# Mutating a nanobody against a ribbon-helix-helix protein

The target is a ribbon-helix-helix domain-containing protein from Alphaproteobacteria.

Target sequence: MGGRPRPDGHDRAVSEPQKRSVKIAGHATSVTLEPEFWECLREMAAERGQSVNQMVAEIDCTREANLSSAIRVFVVNELKKKAAG

Starting nanobody, numbered sequentially rather than by an antibody scheme: QVQLQESGGGLVQPGGSLRLSCAASGFTLRTSINSWVRQAPGEGREWVSSIFSSGSMIYYDDSVKGRFTIARDNVKNTLYLLMDSLKSDDTAVYYCTTIRLSRSRPGLEFVWGQGTQVTVSS

In silico complex, binder last:
């Protein structure tokens, strides 16, 4: 735990988008998301008894935007539901 | 011990402004997803706003967009909700809540404050 966070600084290890490969219908595709989105996606998939690949494939199947954007919208909407109850 | 404590609520006239604060202890807000949620009397909880760890990813409910501003001070480890142009419909208990992401534990860990009352009345 280094020094204090700076007002205009970034914790790049925490907030930097991470590129990962995801298999959809046997094809690898690249998805870039911030670490907290990857963590949320992983936990949301686990709650439903799914793999991350399965959840992403379902999002990809119904999306009208690029995949990374569609995943972010999905995660935000799920978090809103959990916070509201 | 992990804790969130809200303050800054009060009685204000329509059109007025308030700043809510949420001080975190026992964990760092910057590495968490931080939100404001409100609950009016006799109603369920309503999500208001969230700020993600980067600070550039900020989301608002449509009913408060343009009037409310969420902000985080990473030095003070404090979350804020700046509320302008307040309406009677904004009357509620406002809660600070945070989702901690832990690699050592499964699941999303929610931390909740006890709430601060905001009353908008003429």
């Amino acid at each position: 735990m280094g020094g204090r966070p700076r007002p205009d600084g970034h914790d790049r290890a925490v907030s930097e988008p991470q590129k990962r490969s995801v298999k959809i219908a046997g094809h690898a595709t690249s998805v870039t998301l911030e670490p907290e989105f990857w963590e949320c996606l992983r936990e949301m998939a686990a709650e439903r008894g799914q793999s991350v690949n399965q959840m992403v494939a379902e999002i990809d199947c119904t999306r009208e935007a690029n995949l990374s954007s569609a995943i972010r919208v999905f995660v935000v909407n799920e978090l809103k539901k959990k916070a509201a109850g | 011990q992990v804790q969130l404590q809200e303050s800054g609520g009060g009685l204000v006239q329509p059109g007025g402004s308030l700043r809510l604060s949420c001080a975190a202890s026992g964990f760092t807000l910057r590495t968490s997803i931080n939100s404001w949620v409100r609950q009016a009397p006799g109603e369920g909880r309503e999500w208001v706003s969230s700020i993600f760890s980067s600070g550039s990813m900020i989301y608002y409910d449509d009913s408060v967009k343009g009037r409310f501003t969420i902000a985080r001070d990473n030095v003070k480890n404090t979350l804020y909700l700046l509320m302008d142009s307040l309406k009677s419909d904004d009357t509620a208990v406002y809660y600070c809540t945070t989702i901690r992401l832990s690699r050592s534990r499964p699941g999303l860990e929610f931390v909740w404050g006890q709430g601060t009352q905001v009353t908008v009345s003429s």

Every structure and binding outcome here is a computed prediction, not a measurement.

## 1. L101H

Putting histidine at position 101 in CDR3 is predicted to be damaging. Leucine rests against the target's E36 and E39, but the variant cannot be placed reliably, so its contacts offer no explanation. The starting sequence remains the working design.

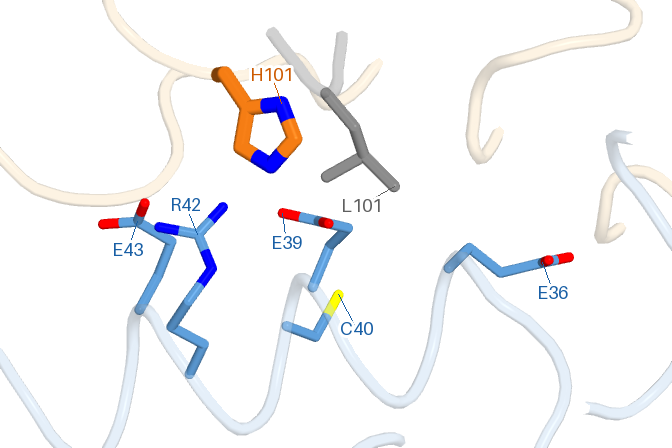
L101H overlaid on the earlier pose, with the old side chain gray, the new one orange and target residues, including E36 and E39, blue. These views use one predicted model apiece and draw its polar contacts as dashes; the discussion ignores those that don't recur across predictions.

## 2. R30S

With R30S in CDR1, predicted affinity is essentially unchanged. Arginine's salt bridge to target D11 disappears, serine finds no lasting partner, and the binder moves. That charge pair seems to contribute little. The working design keeps R30.

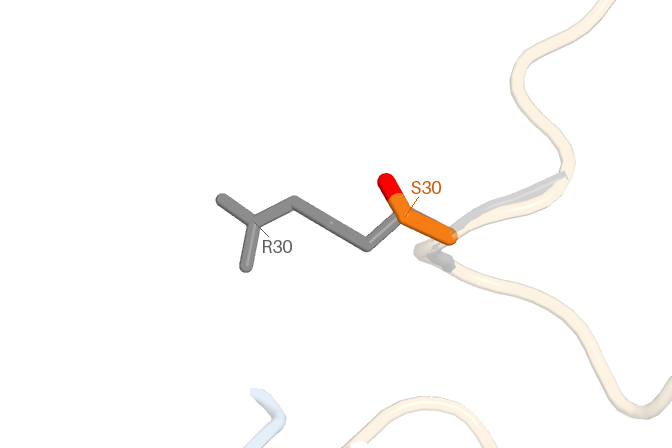
R30S with the old binder overlaid on the new pose and no target residue near enough to draw.

## 3. L101P

L101P makes the modelled interaction stronger. Proline keeps the contact with target E39 and trades E36 for E43. Further along CDR3, R105 gains a salt bridge to target E47, P106 meets target A46, and L108 exchanges target K82 for M44. The binder's R30 loses its salt bridge.

Proline restricts the backbone, which may shape the loop to lie along this target helix. The variant becomes the working design.

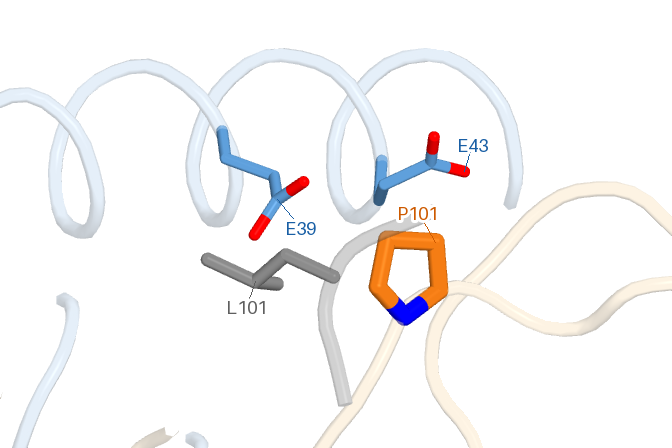
L101P beside target E39 and E43, with the old binder overlaid on the new pose.

## 4. T31Q and S32H

Together, the CDR1 mutations T31Q and S32H bring a predicted gain. Threonine's contact with target V14 goes, and neither new residue engages the target consistently. Elsewhere, binder S54 gains a backbone hydrogen bond to target E36, while binder I33 and F52 lose some packing. The benefit may be indirect and cannot be assigned to either mutation. Both are carried forward.

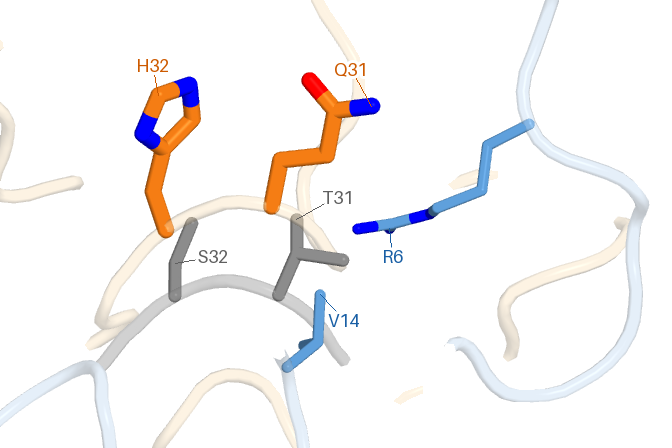
T31Q and S32H with target R6 and V14.

## 5. F52W and S102R

Predicted affinity is lower with F52W in CDR2 and S102R in CDR3. Tryptophan retains phenylalanine's contacts with target E36 and F37 and also reaches C40 and L79. R102 bridges to target E47, where serine had no regular partner, but binder R105 loses its own bridge. The arginines may compete for one glutamate, or the larger ring may fit less well. Neither mutation is kept.

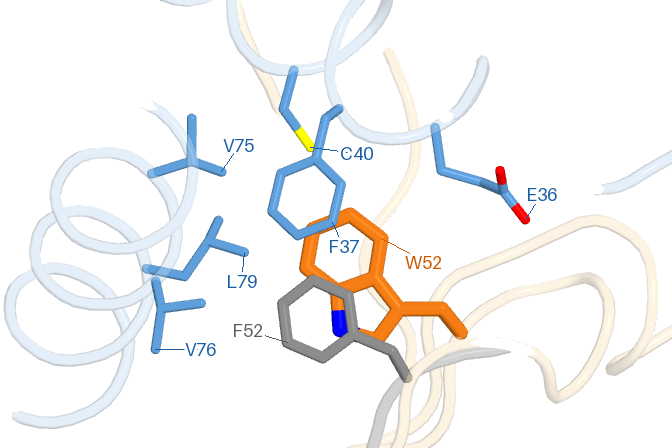
F52W among target residues including E36, F37, C40 and L79.

## 6. R30L, S53P and M57F

Combining R30L with the CDR2 mutations S53P and M57F is expected to enhance affinity. Leucine lies against target D11 and A13, whereas arginine had come to merely graze G9. Proline stays against target E36 but gives up serine's backbone hydrogen bond. Phenylalanine keeps methionine's contacts with target E34 and F37 and adds R72.

An aromatic ring plausibly suits a site between phenylalanine and arginine, and proline may steady CDR2, though this variant cannot separate the effects. All three join the working design.

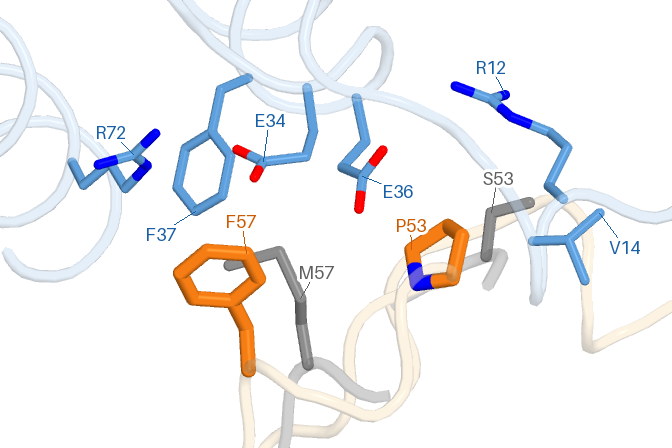
M57F and S53P with target residues including E34, E36, F37 and R72.

## 7. I99L

The modelled interaction gets weaker with I99L in CDR3. Both isomers touch target L79, but the binder repositions: its P101 leaves target E39, and its R105 approaches the similarly positive target K82. Isoleucine's branching near the backbone may help orient the loop, and it stays.

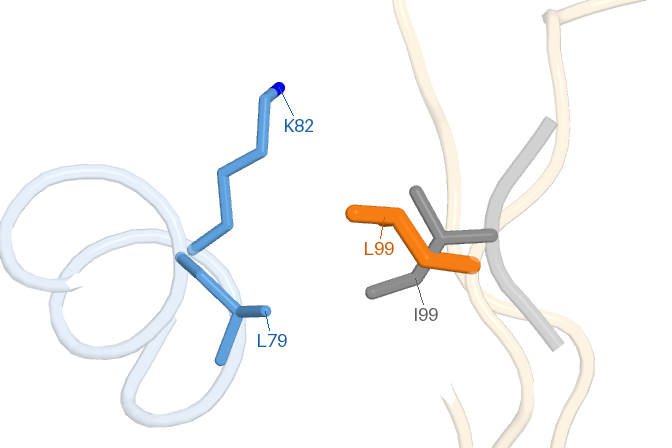
I99L next to target L79 and K82.

## 8. G107A

G107A in CDR3 causes a large predicted loss. Glycine's backbone hydrogen bond to target E43 gives way to simple packing. The binder shifts, and its P101, R105 and P106 lose their respective contacts with target E43, E47 and A46. The loop probably needs the close approach or unusual backbone angles that glycine allows. G107 is retained.

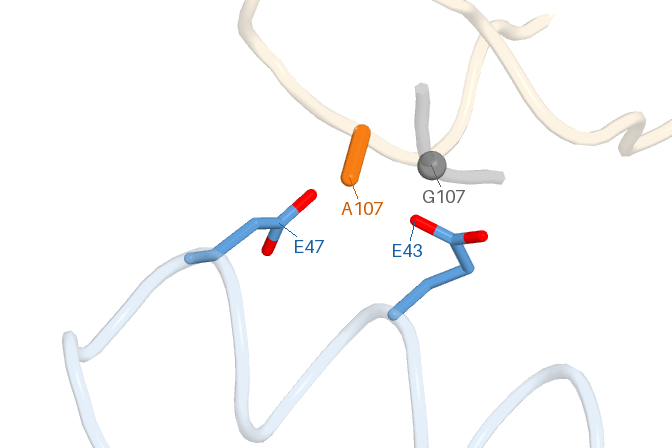
G107A beside target E43 and E47.

## 9. P53I and G107F

Pairing P53I with G107F is expected to reduce affinity. Isoleucine adds a contact with target S15 and a backbone hydrogen bond to E36. Phenylalanine preserves the backbone bond to target E43 and spreads over R42, E43 and A46. Yet binder P101, R105 and P106 lose the same contacts as with alanine, suggesting that extra packing does not repay a displaced loop. The pair is dropped.

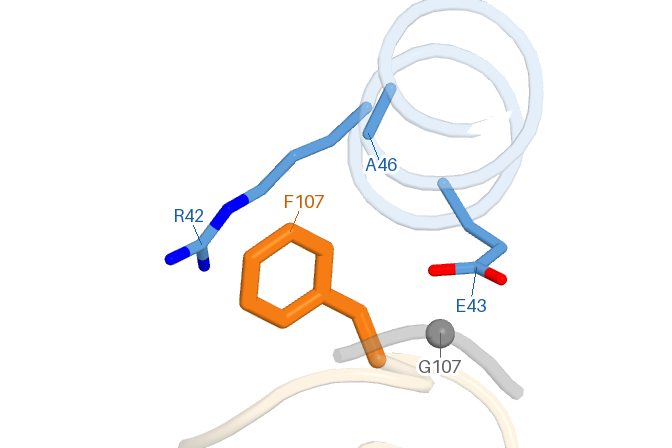
G107F with target R42, E43 and A46, the old binder overlaid on the new pose.

## 10. R105K and P106H

The neighboring CDR3 mutations R105K and P106H are predicted to be damaging. Lysine keeps the positive charge but not the salt bridge to target E47, perhaps because it lacks arginine's reach and forked tip. Histidine only brushes target E43 and E47, where proline sat against A46. Binder L108 gains a backbone hydrogen bond to E47, apparently too little to compensate. The working design stands.

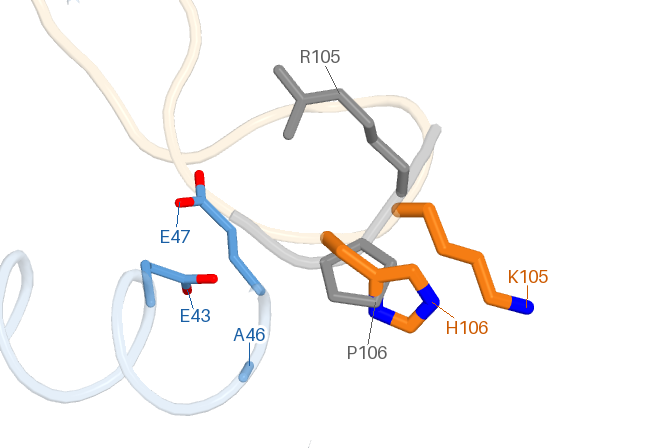
P106H and R105K near target E43, A46 and E47.

## 11. Q31L, P101T and G107N

Q31L, P101T and G107N together weaken the modelled interaction. Glutamine's contact with target H10 is replaced by a glancing one with V14. Threonine hydrogen-bonds to target E39 but leaves E43, while asparagine keeps the backbone bond to E43. The binder moves, losing its links to target E47 and M44. Altered CDR3 shape is a plausible cause, and none of the three is adopted.

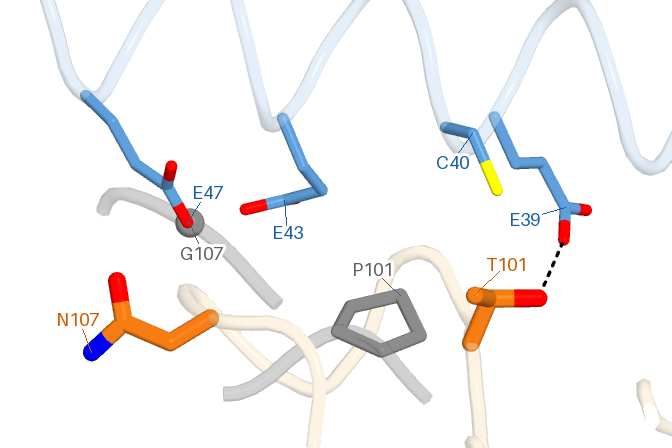
P101T and G107N with target E39, C40, E43 and E47.

## 12. F57M and P101L

Restoring two starting residues with F57M and P101L gives a predicted loss. Methionine touches the same target residues as phenylalanine, but leucine moves from target E39 and E43 to E36. CDR3 also releases target M44, A46 and E47, the contacts that arrived with proline. This points toward position 101 without isolating it. F57 and P101 remain.

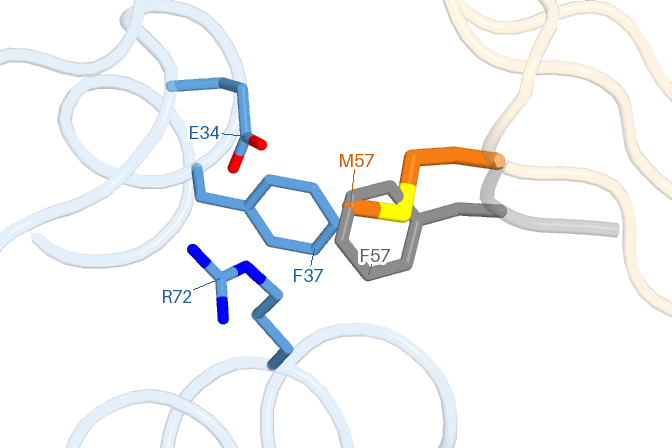
F57M against target E34, F37 and R72.

## 13. G55F, L108N and F110N

Predicted affinity is far lower with G55F in CDR2 plus L108N and F110N in CDR3. F55 reaches target P17, where glycine had no stable contact. N108 forms a backbone hydrogen bond to target E43 but loses leucine's packing against C40, E43 and M44. N110 abandons phenylalanine's hold on target K82 and A83. Small polar side chains are likely poor substitutes for these hydrophobic ones, and the variant is set aside.

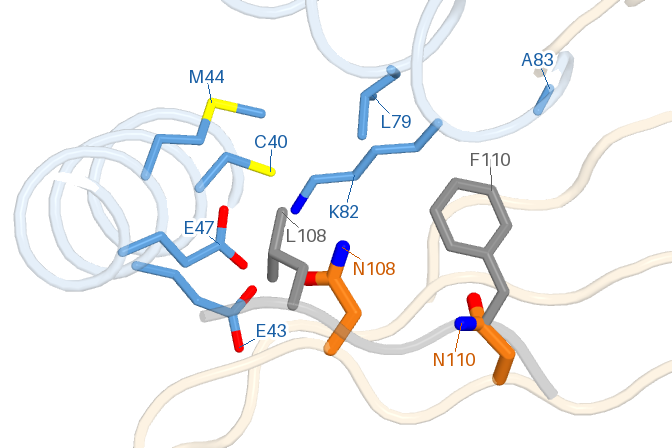
L108N and F110N with target residues including C40, M44, K82 and A83.

## 14. L30R

L30R is predicted to be tolerated, with about the same affinity. Arginine forms a salt bridge to target D11 and loses leucine's contact with A13. This suggests that the gain in variant 6 came mainly from one or both CDR2 mutations. The working design keeps leucine.

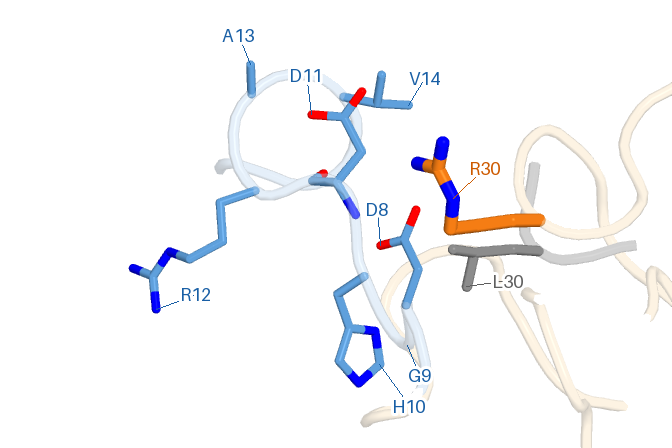
L30R beside the target segment from D8 to V14.

## 15. Q31Y, P53V and P106W

With Q31Y, P53V and P106W, the modelled interaction gets much weaker. Tyrosine exchanges target H10 for R6 and V14, hydrogen-bonding to R6. Valine stays against target E36 and adds a backbone bond, and tryptophan still touches target A46. These contacts do not explain the loss, although removing two prolines could loosen the loops. Nothing is carried forward.

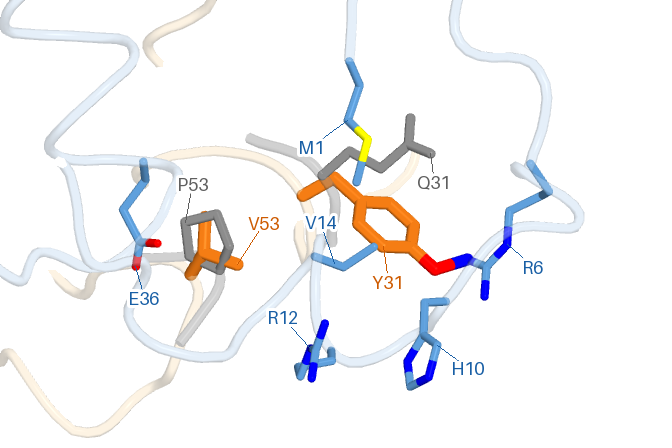
Q31Y and P53V with target residues including R6, H10, V14 and E36.

## 16. Y59V and G107R

Y59V in CDR2, combined with G107R, is expected to reduce affinity sharply. Tyrosine had leaned on target V76 and glycine had bonded to target E43, but the variant has no trustworthy placement to compare. Replacing glycine is a suspect, given G107A, though shortening Y59 may also matter. Both mutations are discarded.

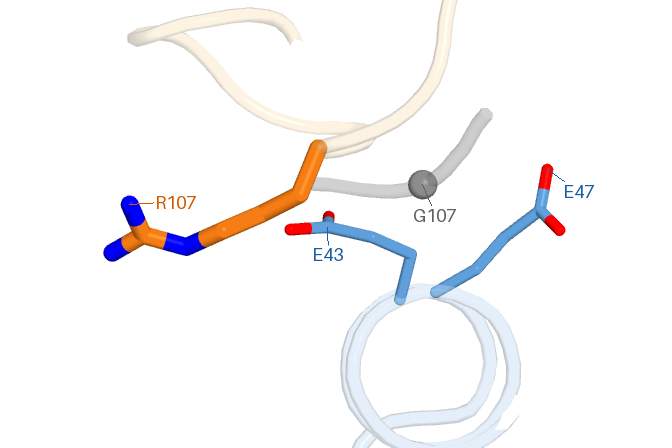
G107R overlaid on the earlier pose, near target E43 and E47.

## 17. L30S and P101L

L30S with P101L lowers predicted affinity. Serine loses leucine's contacts with target D11 and A13. L101 again turns to target E36, and the shifted CDR3 lets go of target C40, A46 and E47. Since single changes at position 30 mattered little, losing proline is the likelier cause. The working design is unchanged.

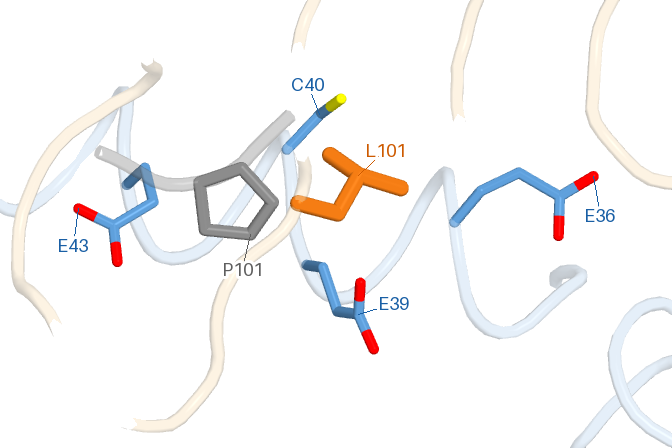
P101L with target E36, E39, C40 and E43.

## The resulting design

The best design is variant 6, which carries R30L, T31Q, S32H, S53P, M57F and L101P. Its predicted affinity is far higher than the starting nanobody's, and its interface is modelled with confidence.

Final sequence: QVQLQESGGGLVQPGGSLRLSCAASGFTLLQHINSWVRQAPGEGREWVSSIFPSGSFIYYDDSVKGRFTIARDNVKNTLYLLMDSLKSDDTAVYYCTTIRPSRSRPGLEFVWGQGTQVTVSS

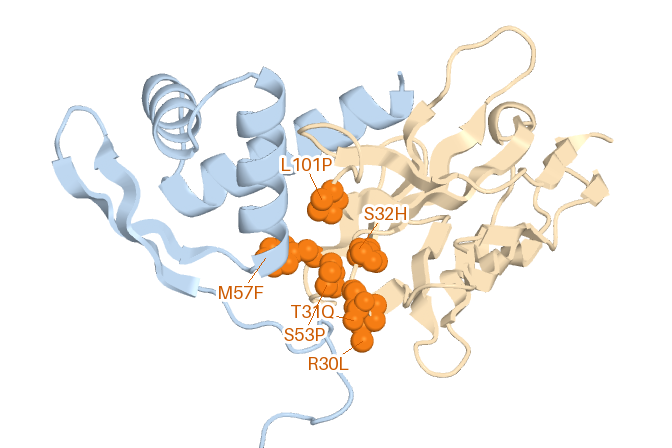
The final complex, with the target pale blue, the binder pale orange and side chains that differ from the start as orange spheres.

## What this target wants

The predictions favor a CDR3 shaped to follow the target helix from E39 to E47. In the binder, that means proline at 101 and glycine at 107, both supported by single mutations, as is isoleucine at 99 against target L79. Combined mutations suggest keeping arginine at 105 for target E47, proline at 106 for A46, and hydrophobic side chains at 108 and 110 for the target's C40/M44 and K82/A83 patches.

In CDR2, the favored design sets aromatic residues at 52, 57 and 59 against the target surface around F37, R72 and V76, with proline at 53 beside target E36. Their individual contributions are less certain. Binder position 30 appears permissive.

The models argue against replacing G107 or the loop prolines, making 108 and 110 polar, or adding bulk simply to touch more of the target. Many variants with lower predicted affinity gain new contacts while losing the bridge from binder R105 to target E47, which makes that bridge a useful sign that CDR3 is still in place.